# Design review of a nanobody against a nuclear transport factor 2 family protein

The target is a nuclear transport factor 2 family protein from Alphaproteobacteria.

Target sequence: MTTADLAERFLRALETRDVEQIIPLWNDNGVMEFPYVPEGSPSRFEGVDAIRTTLASAFVQRTMMSFFDVTSYQAVDPNFAFVEFKGDMTLQSGAPYNNTYIAKVEARDGKLIHFKEFFNPLVDLAAGNPREAENQ

Starting nanobody, numbered sequentially rather than by an antibody scheme: EVQLVESGGGVVQPGGSLRLSCAASGSISNIWVTAWYRQAPGKQRELVALINRNNMTNSADSVKGRFTISRVNAKDTVYLQMNSLRPEDTALYYCYMQSPKKGDFYTYWGQGTLVTVSS

In silico complex, binder last:
């Protein structure tokens, strides 16, 4: 299993909006990071408890969540990959939230250790900040 | 140092009810998420329920329809109402909170309150 394959598994697990299908993909000390969140908002979630709680909170704000146009790039270093993808999501208000992403993915021992996601922050601002549990 | 303080645990018969509460020992500004976790002896810690700053909630499937999380916004006290309790709900129940800080977040855990469901 490549790091690129693990990244795609993580995206498919996210679509379930069930943290118990997601957490087994992570090392216990994994880090989920969002470098483009607005200043003053948390950009780094360290450890599986933080990741679980943050994801579960984000899922309550959505009624539909899917990813498409997924393209993975396995690095020469087998522990790293990049993935480009698009989201097709519906917020609890009924409004669409359709962002575009690239993520740098690091694996260790066949599990995620770092997922650094670069989303388009202008889409977040237009949608009223769908990351409210993480962004205020 | 701010600590979370749980209360309301105890011994109850199957089918009974308990209400847990969680409060901070001091001020925690801008609480974004509060959650209840539980851990039974010999089992992994599991997420039971959460409430975000917009009062949206989620619960584990095993407790859905029986447990309700709520918050009194003015006091930042979070409650877990547990109804129709079963022996498998016996566990140490922990409160957990996330509060943002610049570029990161603070994580707070309580020491837990014991719930025992036995006849």
């Amino acid at each position: 299993m490549t790091t690129a394959d693990l990244a795609e598994r993580f995206l498919r697990a996210l679509e379930t909006r069930d943290v118990e299908q997601i957490i087994p993909l992570w090392n216990d000390n994994g880090v989920m990071e969002f470098p483009y969140v607005p200043e003053g908002s948390p950009s780094r979630f360290e450890g599986v408890d933080a990741i679980r709680t943050t994801l579960a909170s984000a899922f309550v704000q959505r009624t539909m969540m899917s990813f498409f146009d997924v393209t993975s790039y396995q690095a020469v270093d087998p522990n790293f990959a990049f993935v480009e993808f698009k989201g097709d999501m519906t917020l609890q208000s009924g409004a669409p939230y359709n962002n575009t992403y690239i993520a740098k993915v690091e694996a260790r021992d066949g599990k995620l250790i770092h997922f650094k996601e670069f989303f388009n922050p202008l889409v977040d601002l237009a949608a009223g900040n769908p990351r409210e549990a993480e962004n205020q | 140092e701010v600590q979370l303080v749980e209360s309301g645990g105890g011994v109850v018969q199957p089918g009974g009810s308990l209400r847990l509460s969680c409060a901070a020992s001091g001020s925690i500004s801008n609480i974004w998420v509060t959650a209840w976790y539980r851990q039974a002896p010999g089992k992994q810690r599991e997420l039971v329920a959460l409430i975000n700053r917009n009062n949206m909630t989620n619960s584990a499937d095993s407790v859905k329809g029986r447990f309700t999380i709520s918050r009194v916004n003015a006091k930042d006290t979070v409650y877990l109402q547990m109804n129709s309790l079963r022996p498998e709900d016996t566990a140490l129940y922990y409160c957990y909170m996330q509060s943002p800080k610049k570029g990161d977040f603070y994580t707070y855990w309580g020491q837990g309150t014991l719930v025992t469901v036995s006849s």

Every structure and binding outcome here is a computed prediction, and none has been measured.

Trial 1. Val33Leu, in CDR1, sharply reduces predicted binding. The valine rests against Thr53 on a target helix, whereas the leucine variant has no reliable bound arrangement. Leucine branches farther from the backbone and may fit this spot poorly. The starting design remains the template, the best design so far and the basis for the next trial.

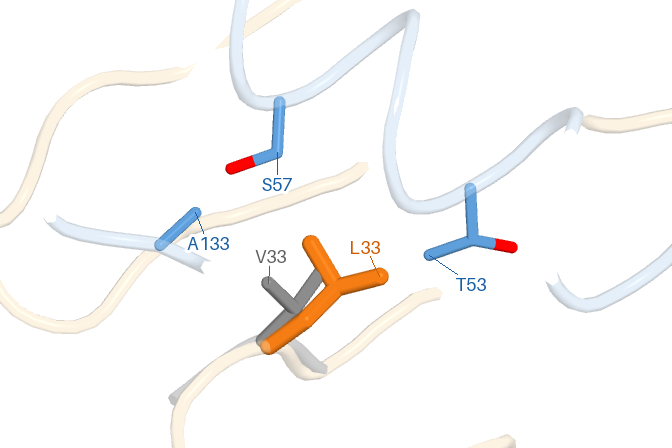
Val33Leu overlaid on the template's pose, with the old side chain gray, the new one orange, and target Thr53, Ser57 and Ala133 blue. Dashes in these pictures mark polar contacts in a single prediction; only those that persist from model to model count as bonds in the text.

Trial 2. With Leu50Ile, in CDR2, predicted affinity rises. Leucine lies against target Ala56 and Ser57, and isoleucine keeps both while also reaching Val60. Moving the branch probably lets it cover more of this small nonpolar patch on the helix. Ile50 enters the template.

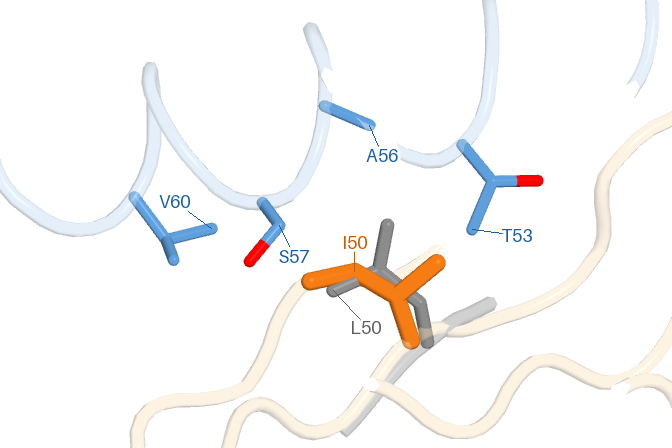
Leu50Ile beside target Ala56, Ser57 and Val60.

Trial 3. Asn52Phe, also in CDR2, makes predicted affinity fall steeply. The asparagine only grazes target Ser57, Val60 and Gln61, and with phenylalanine no dependable complex emerges. Light contact need not mean spare room, and the ring may crowd the helix. The template keeps Asn52.

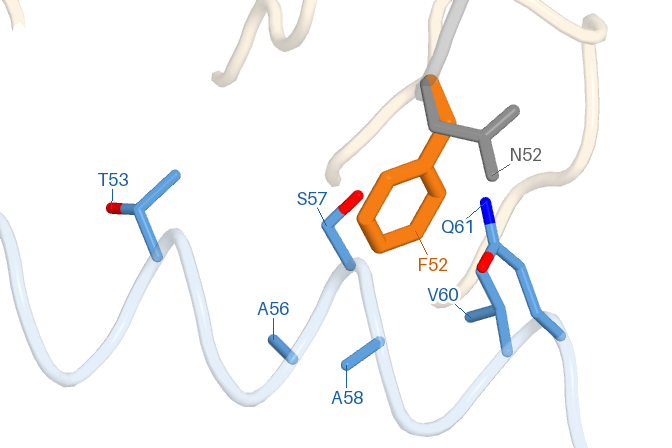
Asn52Phe overlaid on the template's pose, near target Ser57, Val60 and Gln61.

Trial 4. Ile50Val decreases predicted affinity. Valine still meets target Ala56 and Ser57 but, one carbon shorter, loses Val60. Binder Gln98 also loses its hydrogen bond to the backbone of target Ala50. Together with trial 2, this suggests that reaching Val60 helps, and Ile50 stays.

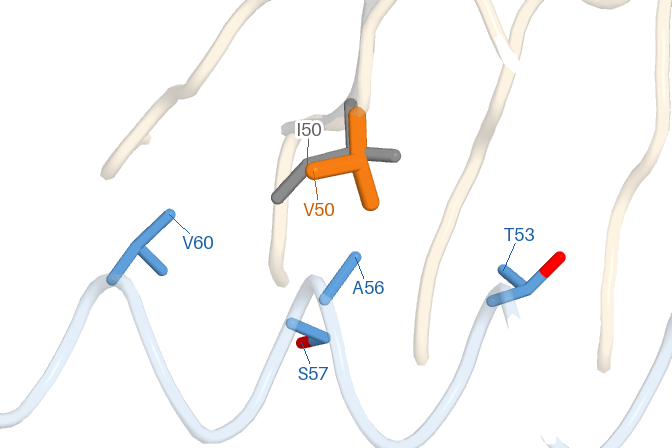
Ile50Val with target Ala56, Ser57 and Val60.

Trial 5. Under Arg53Glu + Tyr96Lys + Gly103Glu, spanning CDR2 and CDR3, predicted binding is greatly reduced. In the template, Arg53 hydrogen-bonds to the backbone of target Glu132, Tyr96 leans on target Thr53, and the Gly103 backbone bonds to target Ser43. The variant cannot be placed with confidence. Glutamate near the target's acidic tail may be repelled, but no single change can be blamed, and all are dropped.

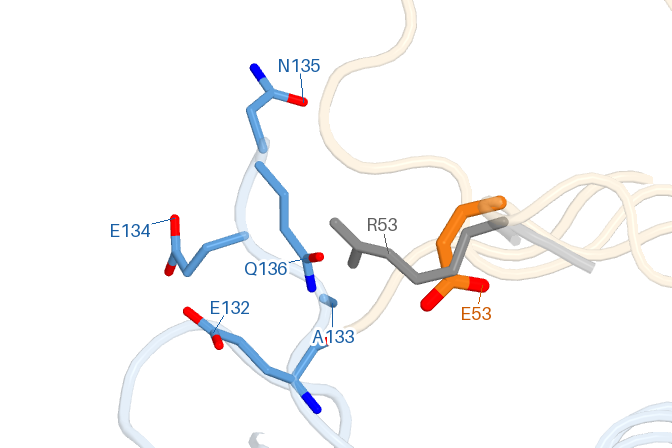
Arg53Glu overlaid on the template's pose, near target Glu132, Ala133 and Glu134.

Trial 6. Asn30Ser + Lys102His + Gly103Arg, in CDR1 and CDR3, leaves predicted binding about unchanged. Binder position 30 gives up its packing against target Glu134, and position 102 its faint contact with target Glu39. Arg103 keeps the hydrogen bond to target Ser43, plausibly because that bond uses the binder's backbone. The template stays as it is.

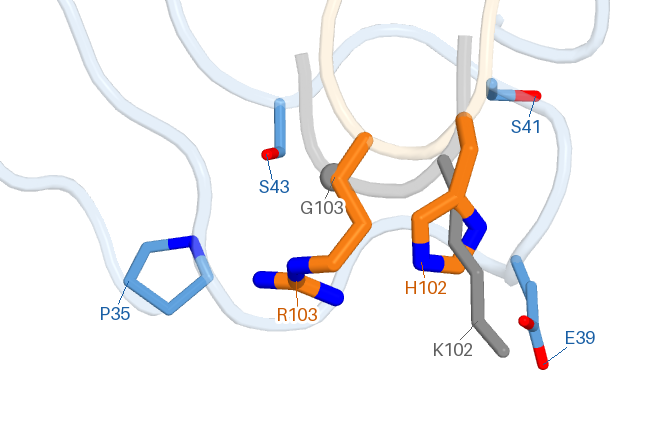
Gly103Arg and Lys102His near target Glu39, Ser41 and Ser43.

Trial 7. With Val33Trp + Ala35Gly + Ile50Leu, predicted affinity falls far below the template's. All three original residues face the target helix: Val33 meets its Thr53 and Ser57, Ala35 brushes Thr53, and Ile50 covers Ala56, Ser57 and Val60. No convincing complex is predicted for the variant. Tryptophan may be too bulky here, though the trial does not isolate it. None of the changes is kept.

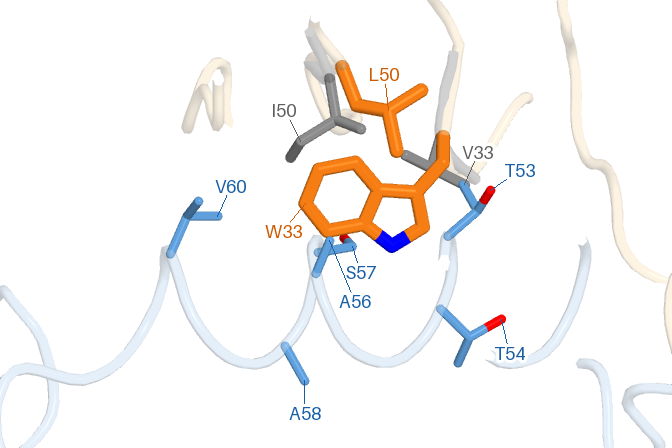
Val33Trp and Ile50Leu overlaid on the template's pose, along target Thr53, Ala56, Ser57 and Val60.

Trial 8. Gln98Asn, in CDR3, strongly reduces predicted binding. Glutamine touches target Phe45 and hydrogen-bonds to target Thr54 and the backbone of target Ala50. Asparagine offers the same amide on a shorter stem, yet the binder's placement becomes uncertain, which suggests that reach is essential. Gln98 is retained.

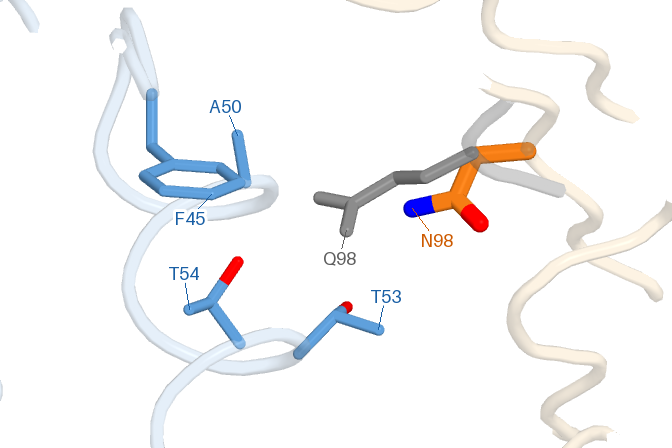
Gln98Asn among target Phe45, Ala50, Thr53 and Thr54.

Trial 9. Phe105Val, in CDR3, increases predicted affinity. The ring contacts target Pro42, Arg44, Phe45 and Ala50, while valine keeps only Pro42 and Phe45. However, binder Gly103 gains a backbone-to-backbone hydrogen bond with target Ser43. A smaller residue that favors extended backbone may let CDR3 settle alongside the target strand. Val105 is carried forward.

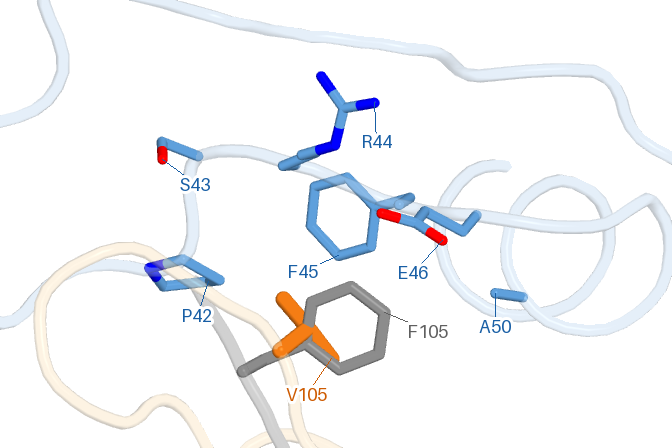
Phe105Val beside target Pro42, Ser43, Arg44 and Phe45.

Trial 10. Ala35Gly, now made alone, causes a large decrease in predicted affinity. This CDR1 alanine only skims target Thr53, so its contacts do not explain why the variant lacks a reliable pose. Glycine may loosen the nanobody's own structure. Ala35 stays.

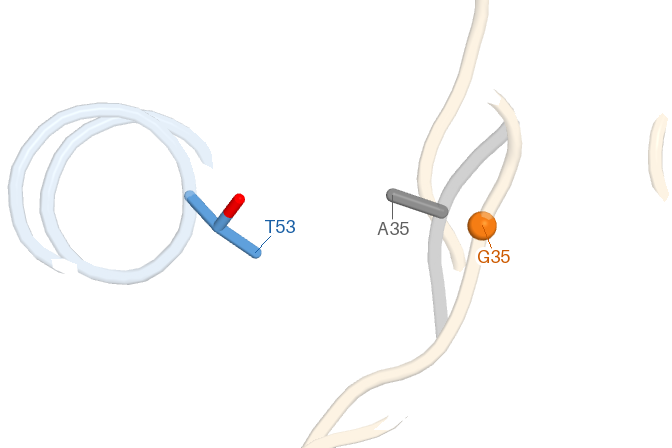
Ala35Gly next to target Thr53.

Trial 11. After Val33Phe + Asn54Asp + Asp104Leu, one change in each CDR, predicted binding is severely reduced. Val33 sits against target Thr53 and Ser57, Asn54 lightly touches target Ala133 and Glu134, and Asp104 grazes target Ser43 and Arg44. The variant has no trustworthy placement. Crowding by the ring and repulsion between Asp54 and target Glu134 are both plausible but cannot be separated. The set is discarded.

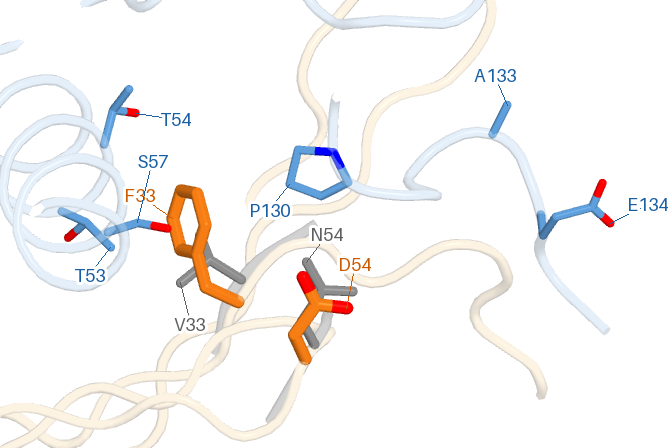
Val33Phe and Asn54Asp with target Thr53, Ser57, Ala133 and Glu134.

Trial 12. With Tyr96Ser, at the base of CDR3, predicted affinity falls sharply. The tyrosine presses on target Thr53, and the serine variant yields no well-defined complex. Serine keeps a hydroxyl but probably cannot replace the ring's packing surface, so Tyr96 remains.

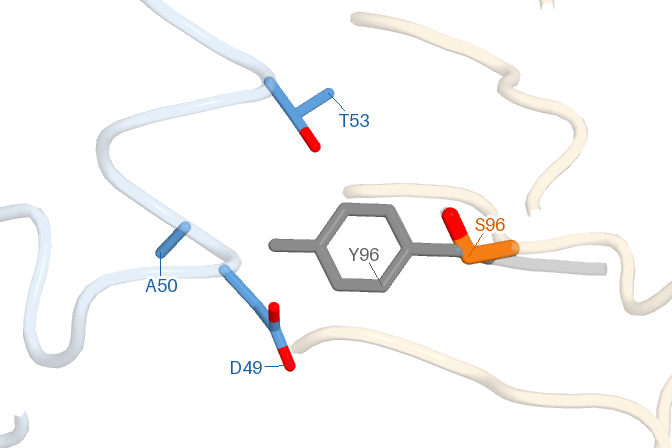
Tyr96Ser near target Asp49, Ala50 and Thr53.

Trial 13. Thr107Gln, in CDR3, improves predicted binding. Threonine scarcely reaches target Ala50, whereas glutamine packs against it and hydrogen-bonds to the backbone of target Glu46. Elsewhere, binder Gln98 regains its bond to target Thr54, and binder Asp104 gains packing and a salt bridge with target Arg44. The longer polar side chain seems to span a gap and steady the loop. Gln107 joins the template.

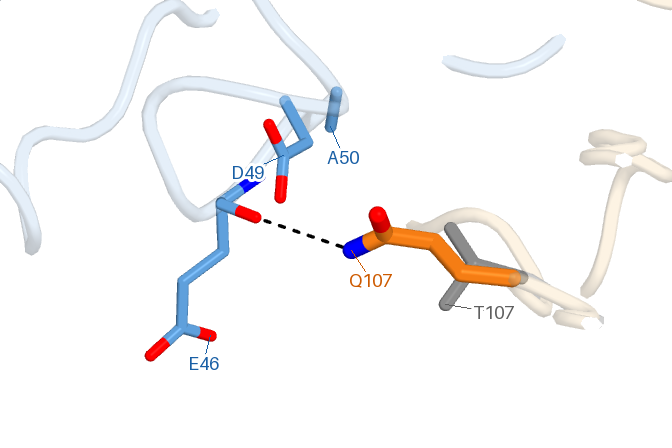
Thr107Gln with target Glu46, Asp49 and Ala50.

Trial 14. Tyr96Arg greatly decreases predicted affinity. Tyrosine's packing on target Thr53 gives way to an uncertain pose, even though target Asp49 is nearby as a possible charge partner. Serine fares similarly, as does the combination containing lysine, so the site appears to need the aromatic ring. The template keeps Tyr96.

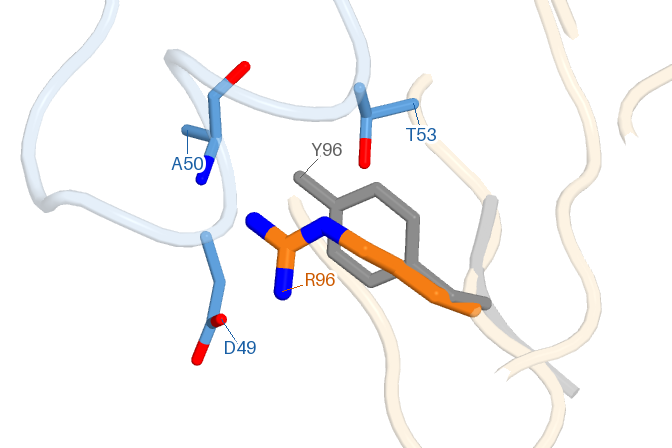
Tyr96Arg beside target Asp49, Ala50 and Thr53.

Trial 15. With Arg53Asn, in CDR2, predicted binding is essentially unchanged. Arginine's hydrogen bond to the backbone of target Glu132 is exchanged for packing against target Glu134, and binder Asp104 stops packing against target Arg44. The target's tail seems to accept either contact. The change is not adopted.

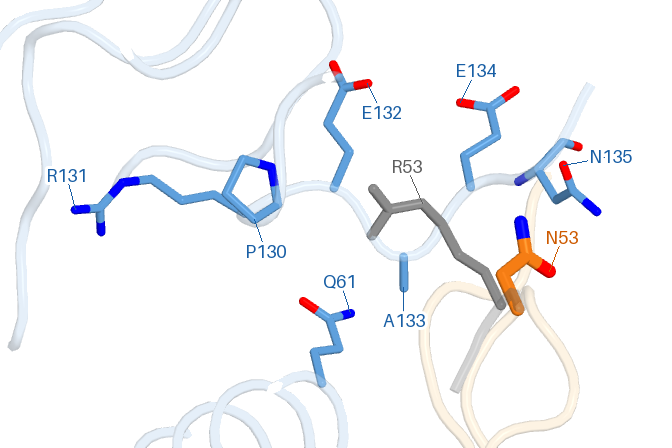
Arg53Asn near target Glu132, Ala133 and Glu134.

Trial 16. Trp32Thr, in CDR1, leaves predicted binding much the same. Tryptophan spreads over target Pro42, Arg131, Glu132 and Ala133, while threonine merely brushes Glu132. The contacts do not explain this tolerance, though packing near a possibly mobile chain end may be worth little. Trp32 stays.

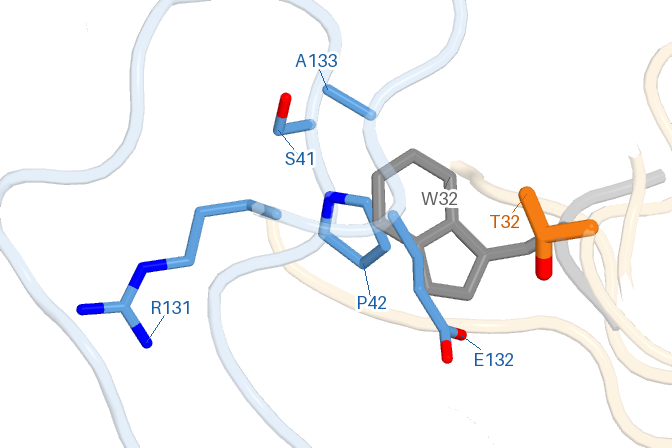
Trp32Thr with target Pro42, Arg131, Glu132 and Ala133.

Trial 17. With Val33Ile + Ile50Leu + Asp104Thr, predicted affinity rises. Ile33 keeps valine's contacts with target Thr53 and Ser57, Leu50 holds target Ala56 while trading Val60 for Ser57, and Thr104 gives up both the salt bridge to target Arg44 and a like-charge approach to target Glu46. Elsewhere, binder Trp32 exchanges target Arg131 for Ser41, binder Asn54 gains packing against target Glu134, and binder Asn58 hydrogen-bonds to the backbone of target Ala56. Isoleucine may fit position 33 because, like valine, it branches at the beta carbon. No single change can take the credit, especially as leucine trailed isoleucine at position 50 in trial 2. All three are kept.

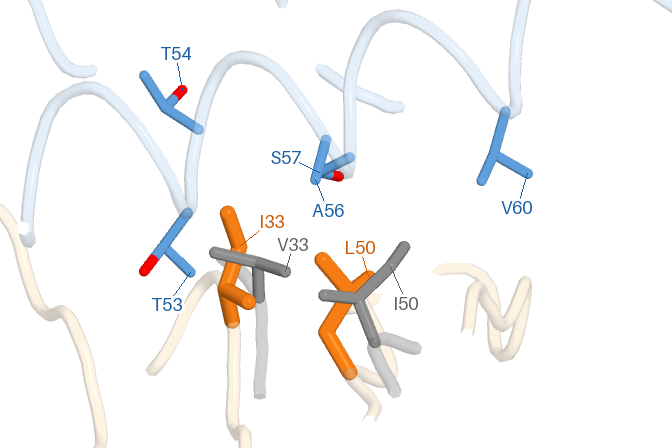
Ile50Leu and Val33Ile along target Thr53, Ala56, Ser57 and Val60.

The best design overall comes from trial 17. It differs from the start by Val33Ile + Asp104Thr + Phe105Val + Thr107Gln, with position 50 back at leucine. Its predicted binding is greatly improved over the start, and its interface is modelled with confidence.

Final sequence: EVQLVESGGGVVQPGGSLRLSCAASGSISNIWITAWYRQAPGKQRELVALINRNNMTNSADSVKGRFTISRVNAKDTVYLQMNSLRPEDTALYYCYMQSPKKGTVYQYWGQGTLVTVSS

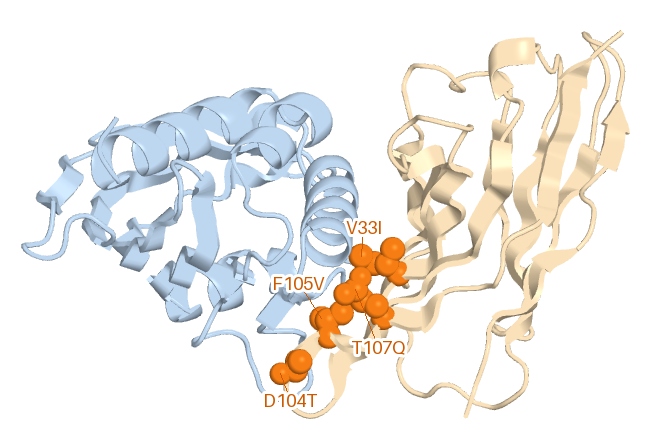
The final complex, with the target pale blue, the binder pale orange and the side chains that differ from the start as orange spheres.

The predictions favor a binder closely fitted to the target helix from Asp49 to Gln61, especially around Thr53. On the binder, that means valine or isoleucine at 33, alanine at 35, tyrosine's ring at 96 and glutamine's reach at 98. Position 50 suits isoleucine or, in the final combination, leucine. Framework Tyr37, Arg45, Leu47 and Trp109 and CDR2 Met56 and Asn58 also contact this helix, but are untested.

Along target residues 42 to 46, the predictions favor hydrogen bonds to the backbone, supported by a compact valine at binder position 105 and a long amide at 107. Binder positions 32 and 53, which face the target's tail, appear more forgiving. The changes to avoid are leucine and probably aromatics at 33, glycine at 35, valine at 50, phenylalanine at 52, small or positively charged residues at 96, and a shorter amide at 98.